# Reading a nanobody interface on UDP-glucose 4-epimerase, substitution by substitution

The most distinctive residue of this site is a glutamate near the start of a target helix, a negative charge that several binder side chains reach at once. The target is UDP-glucose 4-epimerase from Bacillota, an enzyme that interconverts UDP-glucose and UDP-galactose; the chain shown may be only one of its domains. The binder is a nanobody. Every structure and every outcome here comes from a prediction model, and nothing was measured in a lab.

Target sequence: MKKANTYLFKKQILESKEITVTDSNMTRFMMTLSEAVDLTLEACVRAQGGEIFVLKMPVICLKDLVDVTIEEVSKKYNVNSEEIKIKEIGLRPGEKLYEELMTCEESKNAVELDRMFVIPSLYSNKFSGENEGAPLAKVQNYSSHNQIPLTKQELKELILKEEII

Starting nanobody: DVQLVESGGGVVQPGGSLRLSCVASGYSVSGLSVGWYRQAPGKEREKVAHINLYNNIDYADSAKGRFTISRDESKNTVYLQMNSLRPEDTAAYYCRAFSLTSPRIYWGQGTLVTVSS

Predicted structure:
């Protein structure tokens, strides 16, 4: 899903030199393919039944994603980056500037592991095995707007490593 | 598991100097993008300085010319040399690392810097 935004921006740069952006102040959680695979494998090993596993993910700012995409596509395809226009089209009804990873209510019974949170089964609030005795997560709203995003340079390095552009 | 431990904070007079240290464990600092952030009372945490995997350095405008970030791979440590300190530099200073391969952000617990006469 997040790779689709960079592919759309790349296409817009090359074909029309105009990128459409919902709102440059948006923040989103970023999950790489390799991380999604790792989460799935770890969850399979840990699962007892009925738990929800929530991956810890870095946050990105859409403005930085746009800036990095313009910069890197312009370099790769010899486009004059100063000719590229950004059109902000605004949020649609029901859209948010941020994403929620885990609500405050969900966090009340969640435990915190190194790479993820674990929300217990609805049928039991108790964990067993590996998850028993793990520290409780801080009770709060976990959202993309209350975390410091990756720097623009860190986002650039991640995009290039994952070959998204 | 990466852990970051800051040290070197303290009380200093305006115009003074401090060197902050961030010792990493669990990863080589050569494989991390490392930055220093600060949070003054009642303010949001803000970037001060950053050094990436290729040793490219970025400073906040408030730090340019006064602060120097550096990496010592032999001690697995990132330093922030702070010179010409001002009262507005008073804050908790945090080390932040980003591992490109996981990818994950790691924070230290912070070290307090107080600049007062």
């Amino acid at each position: 899903m997040k790779k689709a935004n960079t592919y759309l921006f790349k296409k817009q740069i090359l074909e029309s030199k105009e990128i459409t952006v919902t709102d440059s102040n948006m923040t989103r959680f970023m999950m790489t393919l390799s991380e999604a695979v790792d989460l799935t494998l770890e969850a399979c090993v840990r699962a007892q039944g009925g738990e929800i596993f929530v991956l810890k993910m870095p946050v990105i700012c859409l403005k930085d994603l746009v800036d990095v995409t313009i910069e890197e596509v312009s370099k790769k395809y010899n486009v004059n980056s100063e000719e590229i226009k950004i059109k902000e089209i605004g949020l649609r009804p029901g859209e948010k500037l941020y994403e929620e990873l885990m609500t405050c209510e969900e966090s009340k019974n969640a435990v915190e592991l190194d790479r993820m949170f674990v929300i217990p089964s609805l049928y039991s609030n108790k964990f067993s095995g590996e998850n028993e005795g793990a520290p409780l997560a801080k009770v709060q709203n976990y959202s993309s707007h209350n975390q410091i995003p990756l720097t623009k340079q860190e986002l650039k390095e991640l995009i290039l490593k994952e070959e998204i552009i | 598991d990466v852990q970051l431990v800051e040290s070197g904070g303290g009380v200093v007079q305006p115009g003074g100097s401090l060197r902050l240290s961030c010792v990493a464990s669990g990863y080589s600092v050569s494989g991390l993008s490392v930055g220093w952030y600060r949070q003054a009372p009642g303010k949001e945490r803000e970037k001060v300085a950053h050094i990436n995997l290729y040793n490219n350095i970025d400073y906040a405008d408030s730090a340019k010319g006064r602060f120097t970030i550096s990496r010592d791979e032999s001690k697995n440590t990132v330093y922030l040399q702070m010179n010409s300190l001002r009262p507005e530099d008073t804050a908790a200073y945090y080390c932040r690392a980003f591992s490109l391969t996981s990818p994950r952000i790691y924070w230290g617990q912070g070290t307090l810097v107080t600049v007062s006469s």

Numbering is sequential along each chain. The glutamate is the target's E154. In the starting model, the binder's R96 forms a salt bridge with it, S33 and H50 hydrogen-bond to it, and F98 rests against it and the target's L150. Nearby, the binder's L100 lies over the target's E157, L158 and K161, while R104 reaches the target's D114 and R115.

Each round compares a variant with the incumbent, the best design so far. Only a variant predicted to beat the incumbent replaces it.

## Round 1: L100P

L100 sits in CDR3, with its greasy side chain against the target's E157, L158 and K161. What happens when proline takes its place?

Prediction: the substitution is predicted to destabilize the complex, so the starting design remains the incumbent. The model gives no reliable placement for P100, so no new contacts can be read. Proline is smaller and more rigid than leucine, which probably costs both coverage and loop shape.

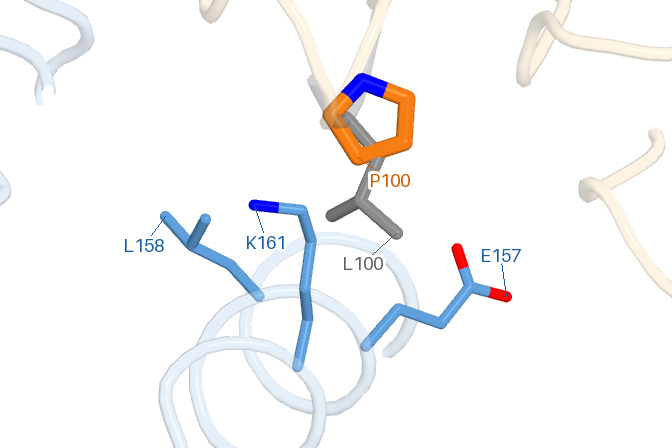
Close-up of L100P laid onto the earlier design's pose, with the old side chain gray, the new one orange and the target's E157, L158 and K161 blue. Only one of the repeated predictions is pictured each time, with dashes for its possible hydrogen bonds; a bond that most other predictions lack is treated as absent in the text.

## Round 2: I105Y

I105, late in CDR3, touches the target's L150. Can a large aromatic side chain with a hydroxyl do the same job?

Prediction: I105Y is predicted to destabilize the complex, and the incumbent stands. The pose is too uncertain to list contacts for Y105. Tyrosine's extra bulk may be hard to fit here.

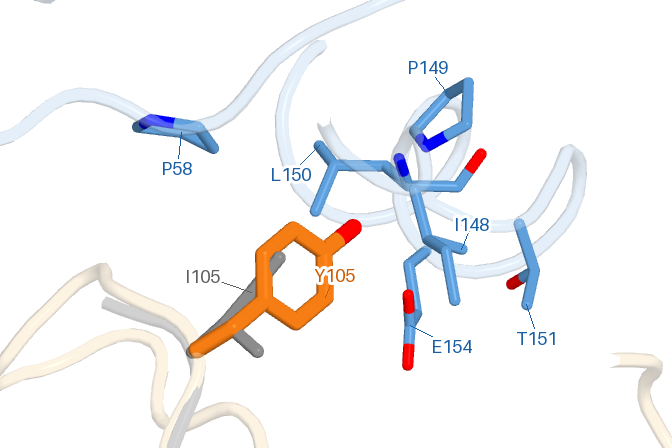
Close-up of I105Y laid onto the earlier design's pose, with the target's P58, I148, P149, L150, T151 and E154.

## Round 3: N52I/R96D/F98A

Three binder residues change together. N52, in CDR2, touches the target's Q153 and hydrogen-bonds to E157; R96 holds its salt bridge with E154; F98 covers L150 and E154. How does the interface respond to an aliphatic residue, an acid and a much smaller side chain at these positions?

Prediction: the trio is predicted to destabilize the complex, and nothing is carried forward. No dependable contacts emerge for any of the three. An aspartate facing E154 would set like charges against each other, a plausible contributor, but this round cannot divide the blame.

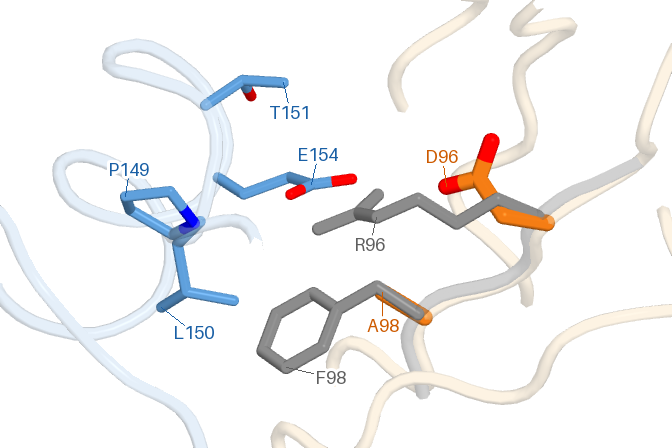
Close-up of R96D and F98A laid onto the earlier design's pose, with the target's P149, L150, T151 and E154.

## Round 4: R104Q

R104, in CDR3, has a mixed position. It forms a salt bridge with the target's D114 and hydrogen-bonds to that residue's backbone, yet it also lies against R115, a like charge. Does an uncharged glutamine serve better or worse?

Prediction: R104Q is predicted to stabilize the complex and becomes part of the incumbent. Q104 keeps the hydrogen bond to the backbone of D114 and now touches the target's K56, while the backbone of L100 gains a hydrogen bond to K161. Relief from the positive charge of R115 probably outweighs the lost salt bridge.

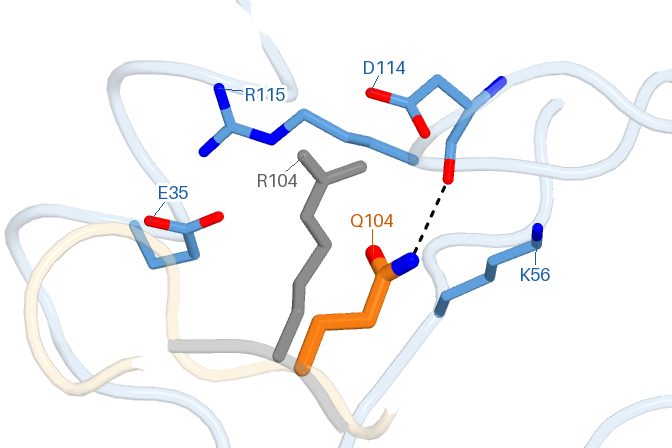
Close-up of R104Q, with the target's E35, K56, D114 and R115.

## Round 5: R96K

R96 pairs with the target's E154 through a salt bridge. Lysine is also positively charged, so is charge alone enough?

Prediction: R96K is predicted to destabilize the complex strongly, and R96 stays. No trustworthy contacts can be assigned to K96. Lysine lacks arginine's broad, flat charged group, which may be what this position needs.

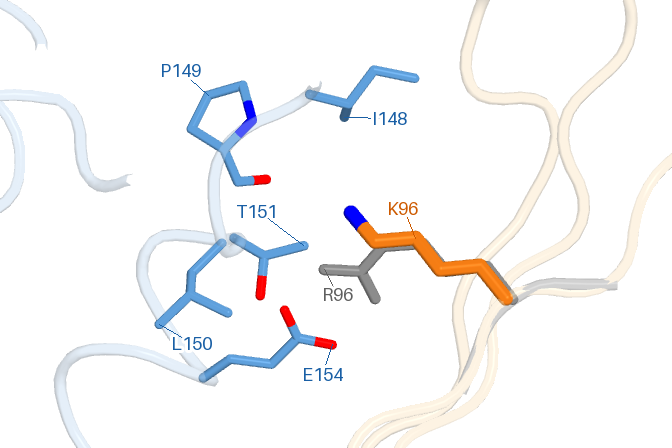
Close-up of R96K laid onto the earlier design's pose, with the target's I148, P149, L150, T151 and E154.

## Round 6: N52M/L53M/Y54W

This substitution set covers a stretch of CDR2. N52 touches Q153 and hydrogen-bonds to E157, L53 only grazes E157, and Y54 rests against E157. What do two methionines and a tryptophan do beside this acidic helix?

Prediction: the set is predicted to destabilize the complex, leaving the incumbent unchanged. The model does not settle on a convincing arrangement for the new side chains. Methionine cannot replace asparagine's side-chain hydrogen bond, which may contribute, though the three effects are not separated.

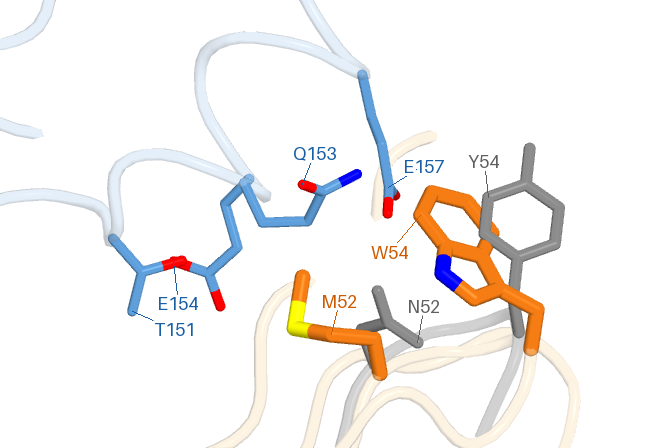
Close-up of N52M and Y54W, with the target's T151, Q153, E154 and E157.

## Round 7: N52S

N52 now changes alone, from its contact with Q153 and hydrogen bond to E157 to a shorter polar side chain. Is serine long enough?

Prediction: N52S is predicted to leave the stability of the complex essentially unchanged, so N52 is kept. S52 still hydrogen-bonds to E157 but no longer rests against Q153. Elsewhere, F98 gains contact with the target's P58 and the backbone of L100 loses its hydrogen bond to K161. The retained polar contact may explain why so little changes.

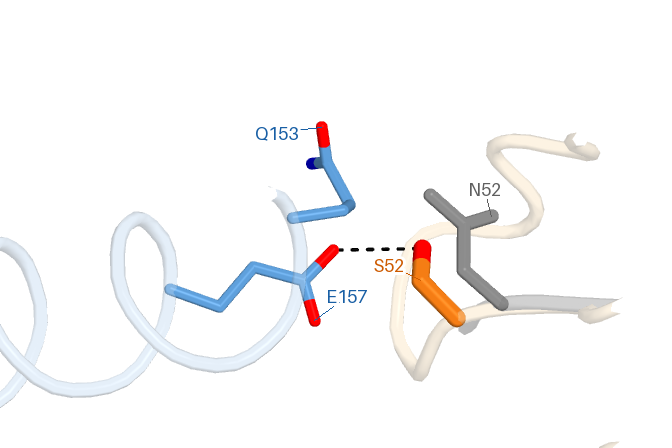
Close-up of N52S, with the target's Q153 and E157.

## Round 8: S33F

S33, in CDR1, is small and hydrogen-bonds to E154. What if that polar contact is traded for a large aromatic ring?

Prediction: S33F is predicted to stabilize the complex, and it joins R104Q in the incumbent. F33 spreads across Q153, E154 and E157, although H50 gives up its contact with T151. The ring's larger contact surface likely repays the lost hydrogen bond.

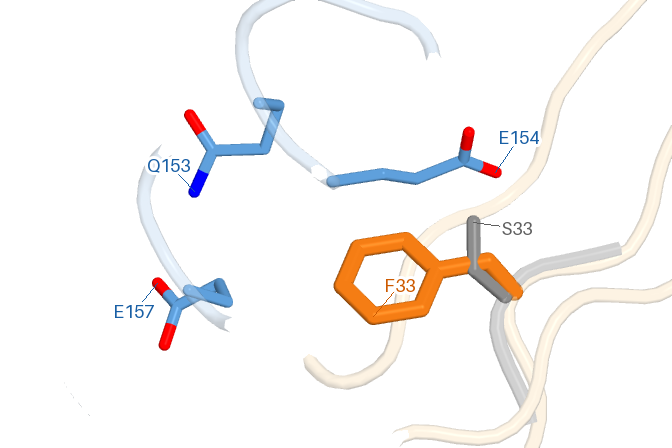
Close-up of S33F, with the target's Q153, E154 and E157.

## Round 9: R96Q

R96 still forms its salt bridge with E154. Could glutamine, polar but neutral, stand in for it?

Prediction: a strong destabilization of the complex is predicted, and the incumbent keeps R96. Q96 has no placement firm enough to interpret. Losing the positive charge opposite E154 is the likely reason.

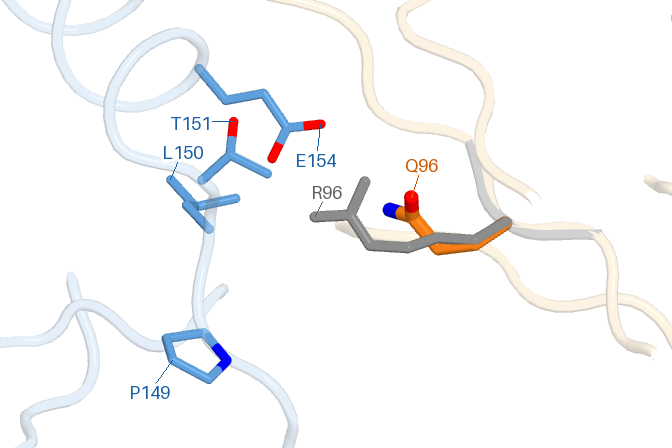
Close-up of R96Q laid onto the earlier design's pose, with the target's P149, L150, T151 and E154.

## Round 10: Q104Y

Q104, carried since round 4, touches K56 and hydrogen-bonds to the backbone of D114. Does an aromatic side chain suit the same spot?

Prediction: Q104Y is predicted to destabilize the complex strongly, so Q104 remains. Contacts for Y104 cannot be read with confidence. Tyrosine is bulkier and lacks glutamine's amide, so it may be unable to keep the same polar contact.

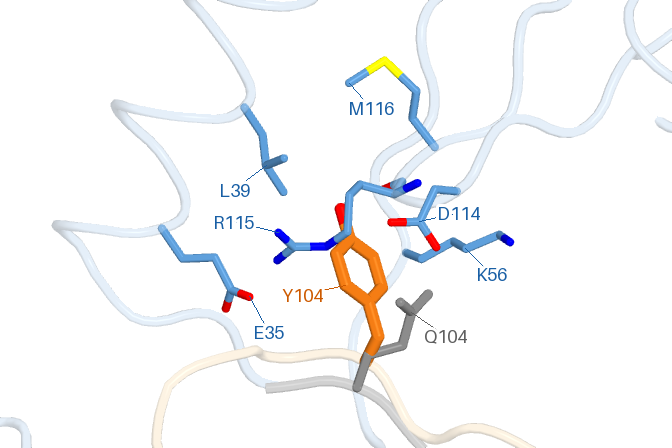
Close-up of Q104Y laid onto the earlier design's pose, with the target's E35, L39, K56, D114, R115 and M116.

## Round 11: R96Y

Position 96 comes up again, with its salt bridge to E154 intact in the incumbent. Can an aromatic ring with a hydroxyl replace arginine?

Prediction: R96Y is predicted to destabilize the complex strongly, and R96 is retained. Y96 finds no well-defined position in the model. Tyrosine offers surface and a polar group but no positive charge to answer E154.

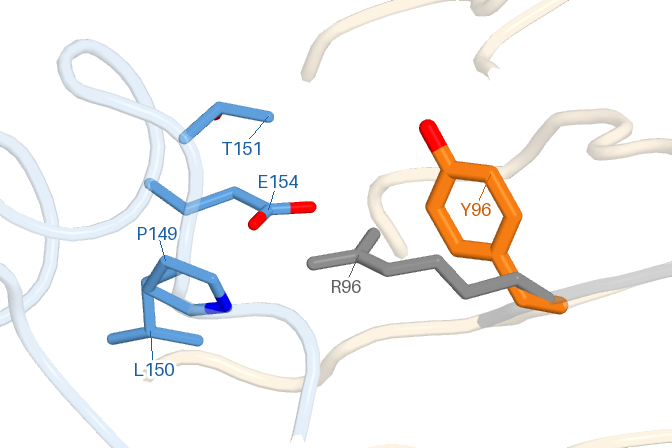
Close-up of R96Y laid onto the earlier design's pose, with the target's P149, L150, T151 and E154.

## Round 12: S102A

S102, in CDR3, hydrogen-bonds to the target's R115. How much does that bond matter once alanine removes the hydroxyl?

Prediction: S102A is predicted to make little difference to the complex, and the incumbent keeps S102. A102 makes only slight contact with E35 and R115. The hydrogen bond seems to contribute little, perhaps because it lies at a polar edge.

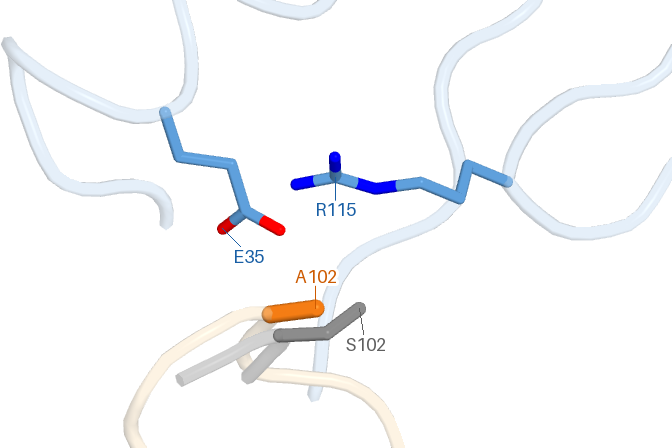
Close-up of S102A, with the target's E35 and R115.

## Round 13: I105V

I105 rests against L150. Valine is the same kind of side chain, one carbon shorter. Does that small trim register?

Prediction: I105V is predicted to stabilize the complex and is carried forward with R104Q and S33F. V105 has only light contact with L150, less than isoleucine had, so the contacts do not explain the gain. A slightly easier fit is possible.

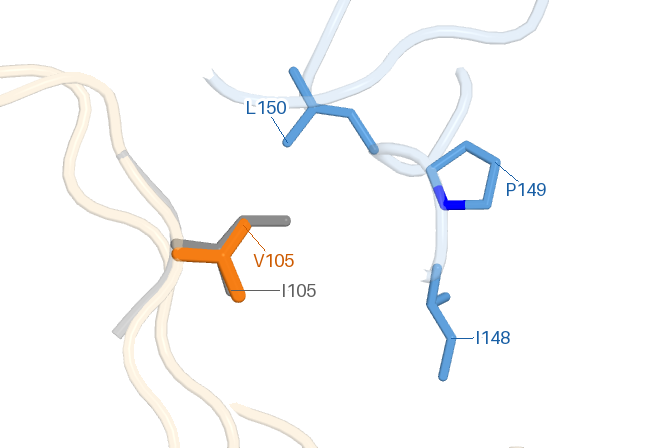
Close-up of I105V, with the target's I148, P149 and L150.

## Round 14: F98L

F98 covers L150 and E154. Leucine is also hydrophobic, so does the ring itself matter?

Prediction: F98L is predicted to destabilize the complex strongly, and F98 stays. The model offers no settled contacts for L98. Leucine lacks the flat aromatic face, which may be what suits this surface.

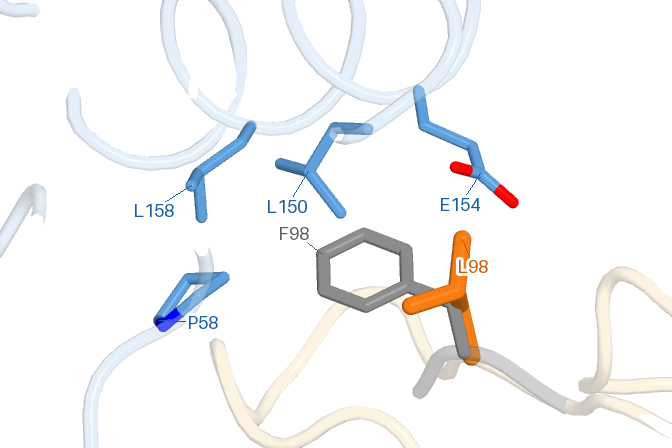
Close-up of F98L laid onto the earlier design's pose, with the target's P58, L150, E154 and L158.

## Round 15: F33Y

F33 lies across Q153, E154 and E157. Tyrosine keeps the ring and adds a hydroxyl. Is that an aid or a burden?

Prediction: F33Y is predicted to destabilize the complex strongly, so the incumbent keeps F33. Y33 still touches E154 and E157 but not Q153, and Y54 loses its contact with E157. The added polar group may disturb the fit, though these modest contact changes do not fully account for so large an effect.

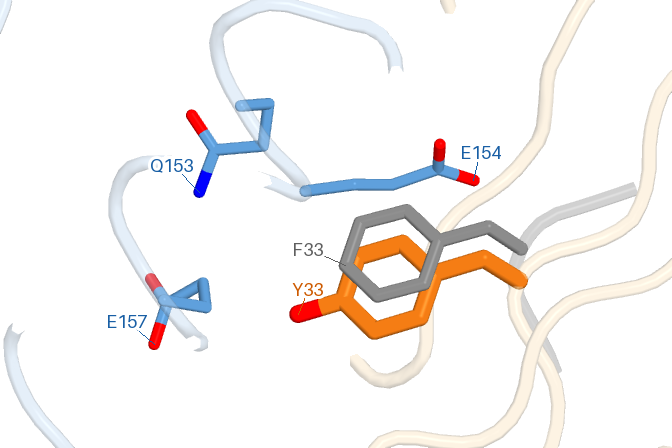
Close-up of F33Y, with the target's Q153, E154 and E157.

## Round 16: N52D/T101D/S102A

In the incumbent, N52 hydrogen-bonds to Q153, while T101 and S102 make only slight contact with K161 and R115 respectively. What follows from two new acids and an alanine?

Prediction: together they are predicted to stabilize the complex, and all three are carried forward. D52 and D101 have only light contact with Q153 and K161, and A102 lies near E35 and R115. H50 now touches E154 and hydrogen-bonds to it. D101's negative charge near K161 may help, but the gain belongs to the set, not to any one member.

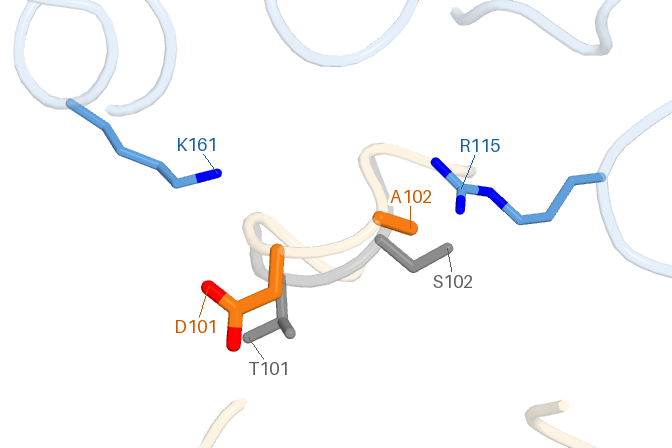
Close-up of S102A and T101D, with the target's R115 and K161.

## Round 17: D52Y/L100W/D101S

D52 lightly touches Q153, and D101 does the same with K161. L100 lies against E157, L158 and K161, with a backbone hydrogen bond to K161. How does the site take two larger aromatics and a neutral serine?

Prediction: this combination is predicted to destabilize the complex strongly, and the incumbent is unchanged. None of the three new side chains has a believable placement. Tryptophan's bulk in leucine's place is one possible cause, but the round does not isolate it.

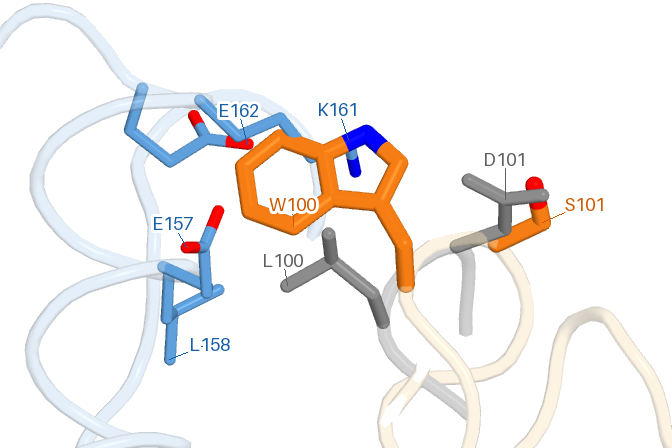
Close-up of L100W and D101S laid onto the earlier design's pose, with the target's E157, L158, K161 and E162.

## Round 18: A102P

A102 makes slight contact with E35 and R115. Does a rigid proline fit where alanine does?

Prediction: A102P is predicted to have almost no effect on the stability of the complex, so A102 is kept. P102 rests more fully against R115, and F98 gains contact with P58. Why these extra contacts bring no predicted benefit is not clear from the model.

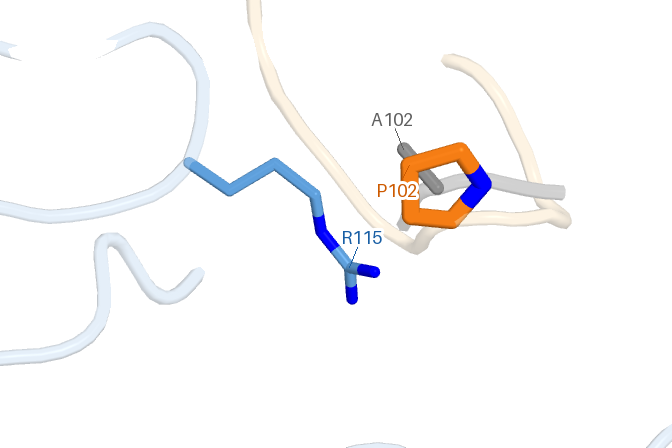
Close-up of A102P, with the target's R115.

## The final incumbent: S33F/N52D/T101D/S102A/R104Q/I105V

The best design overall is the incumbent from round 16. Relative to the starting design, its six substitutions are together predicted to stabilize the complex strongly.

Final nanobody: DVQLVESGGGVVQPGGSLRLSCVASGYSVSGLFVGWYRQAPGKEREKVAHIDLYNNIDYADSAKGRFTISRDESKNTVYLQMNSLRPEDTAAYYCRAFSLDAPQVYWGQGTLVTVSS

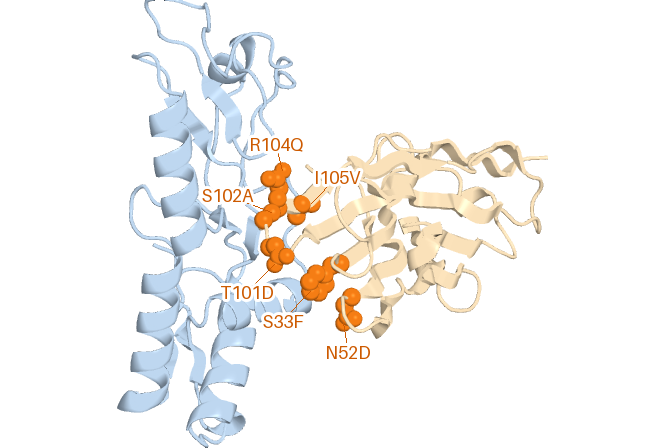
The whole final complex, with the target pale blue, the binder pale orange and the side chains that differ from the start shown as orange spheres.

## What this target wants from a binder

The predictions favor an arginine facing the target's E154. At position 96, lysine, glutamine and tyrosine each fare much worse alone, so neither positive charge, polarity nor an aromatic ring is enough by itself.

Around that salt bridge, they favor aromatic surface. Position 98 wants phenylalanine over L150 and E154, since leucine is a poor substitute. Position 33 also wants phenylalanine, across Q153, E154 and E157; serine is weaker in the model, and tyrosine much weaker than phenylalanine.

Near the target's D114 and R115, position 104 suits a neutral side chain that can hydrogen-bond to the backbone of D114. Glutamine is preferred to arginine, and tyrosine is best avoided. Position 105 prefers a compact aliphatic side chain, with valine ahead of isoleucine and tyrosine disfavored.

At position 100, leucine is the safest choice against E157, L158 and K161. Proline fails alone; tryptophan fails only in company, so the case against it is weaker. Position 52 tolerates small polar residues: asparagine and serine score alike, and aspartate appears in a favorable set. Larger or greasy replacements there appear only in unfavorable sets.

Position 102 is permissive, accepting serine, alanine or proline with little predicted change. An acid at position 101, near K161, is a reasonable but unproven choice, because it was never tested alone.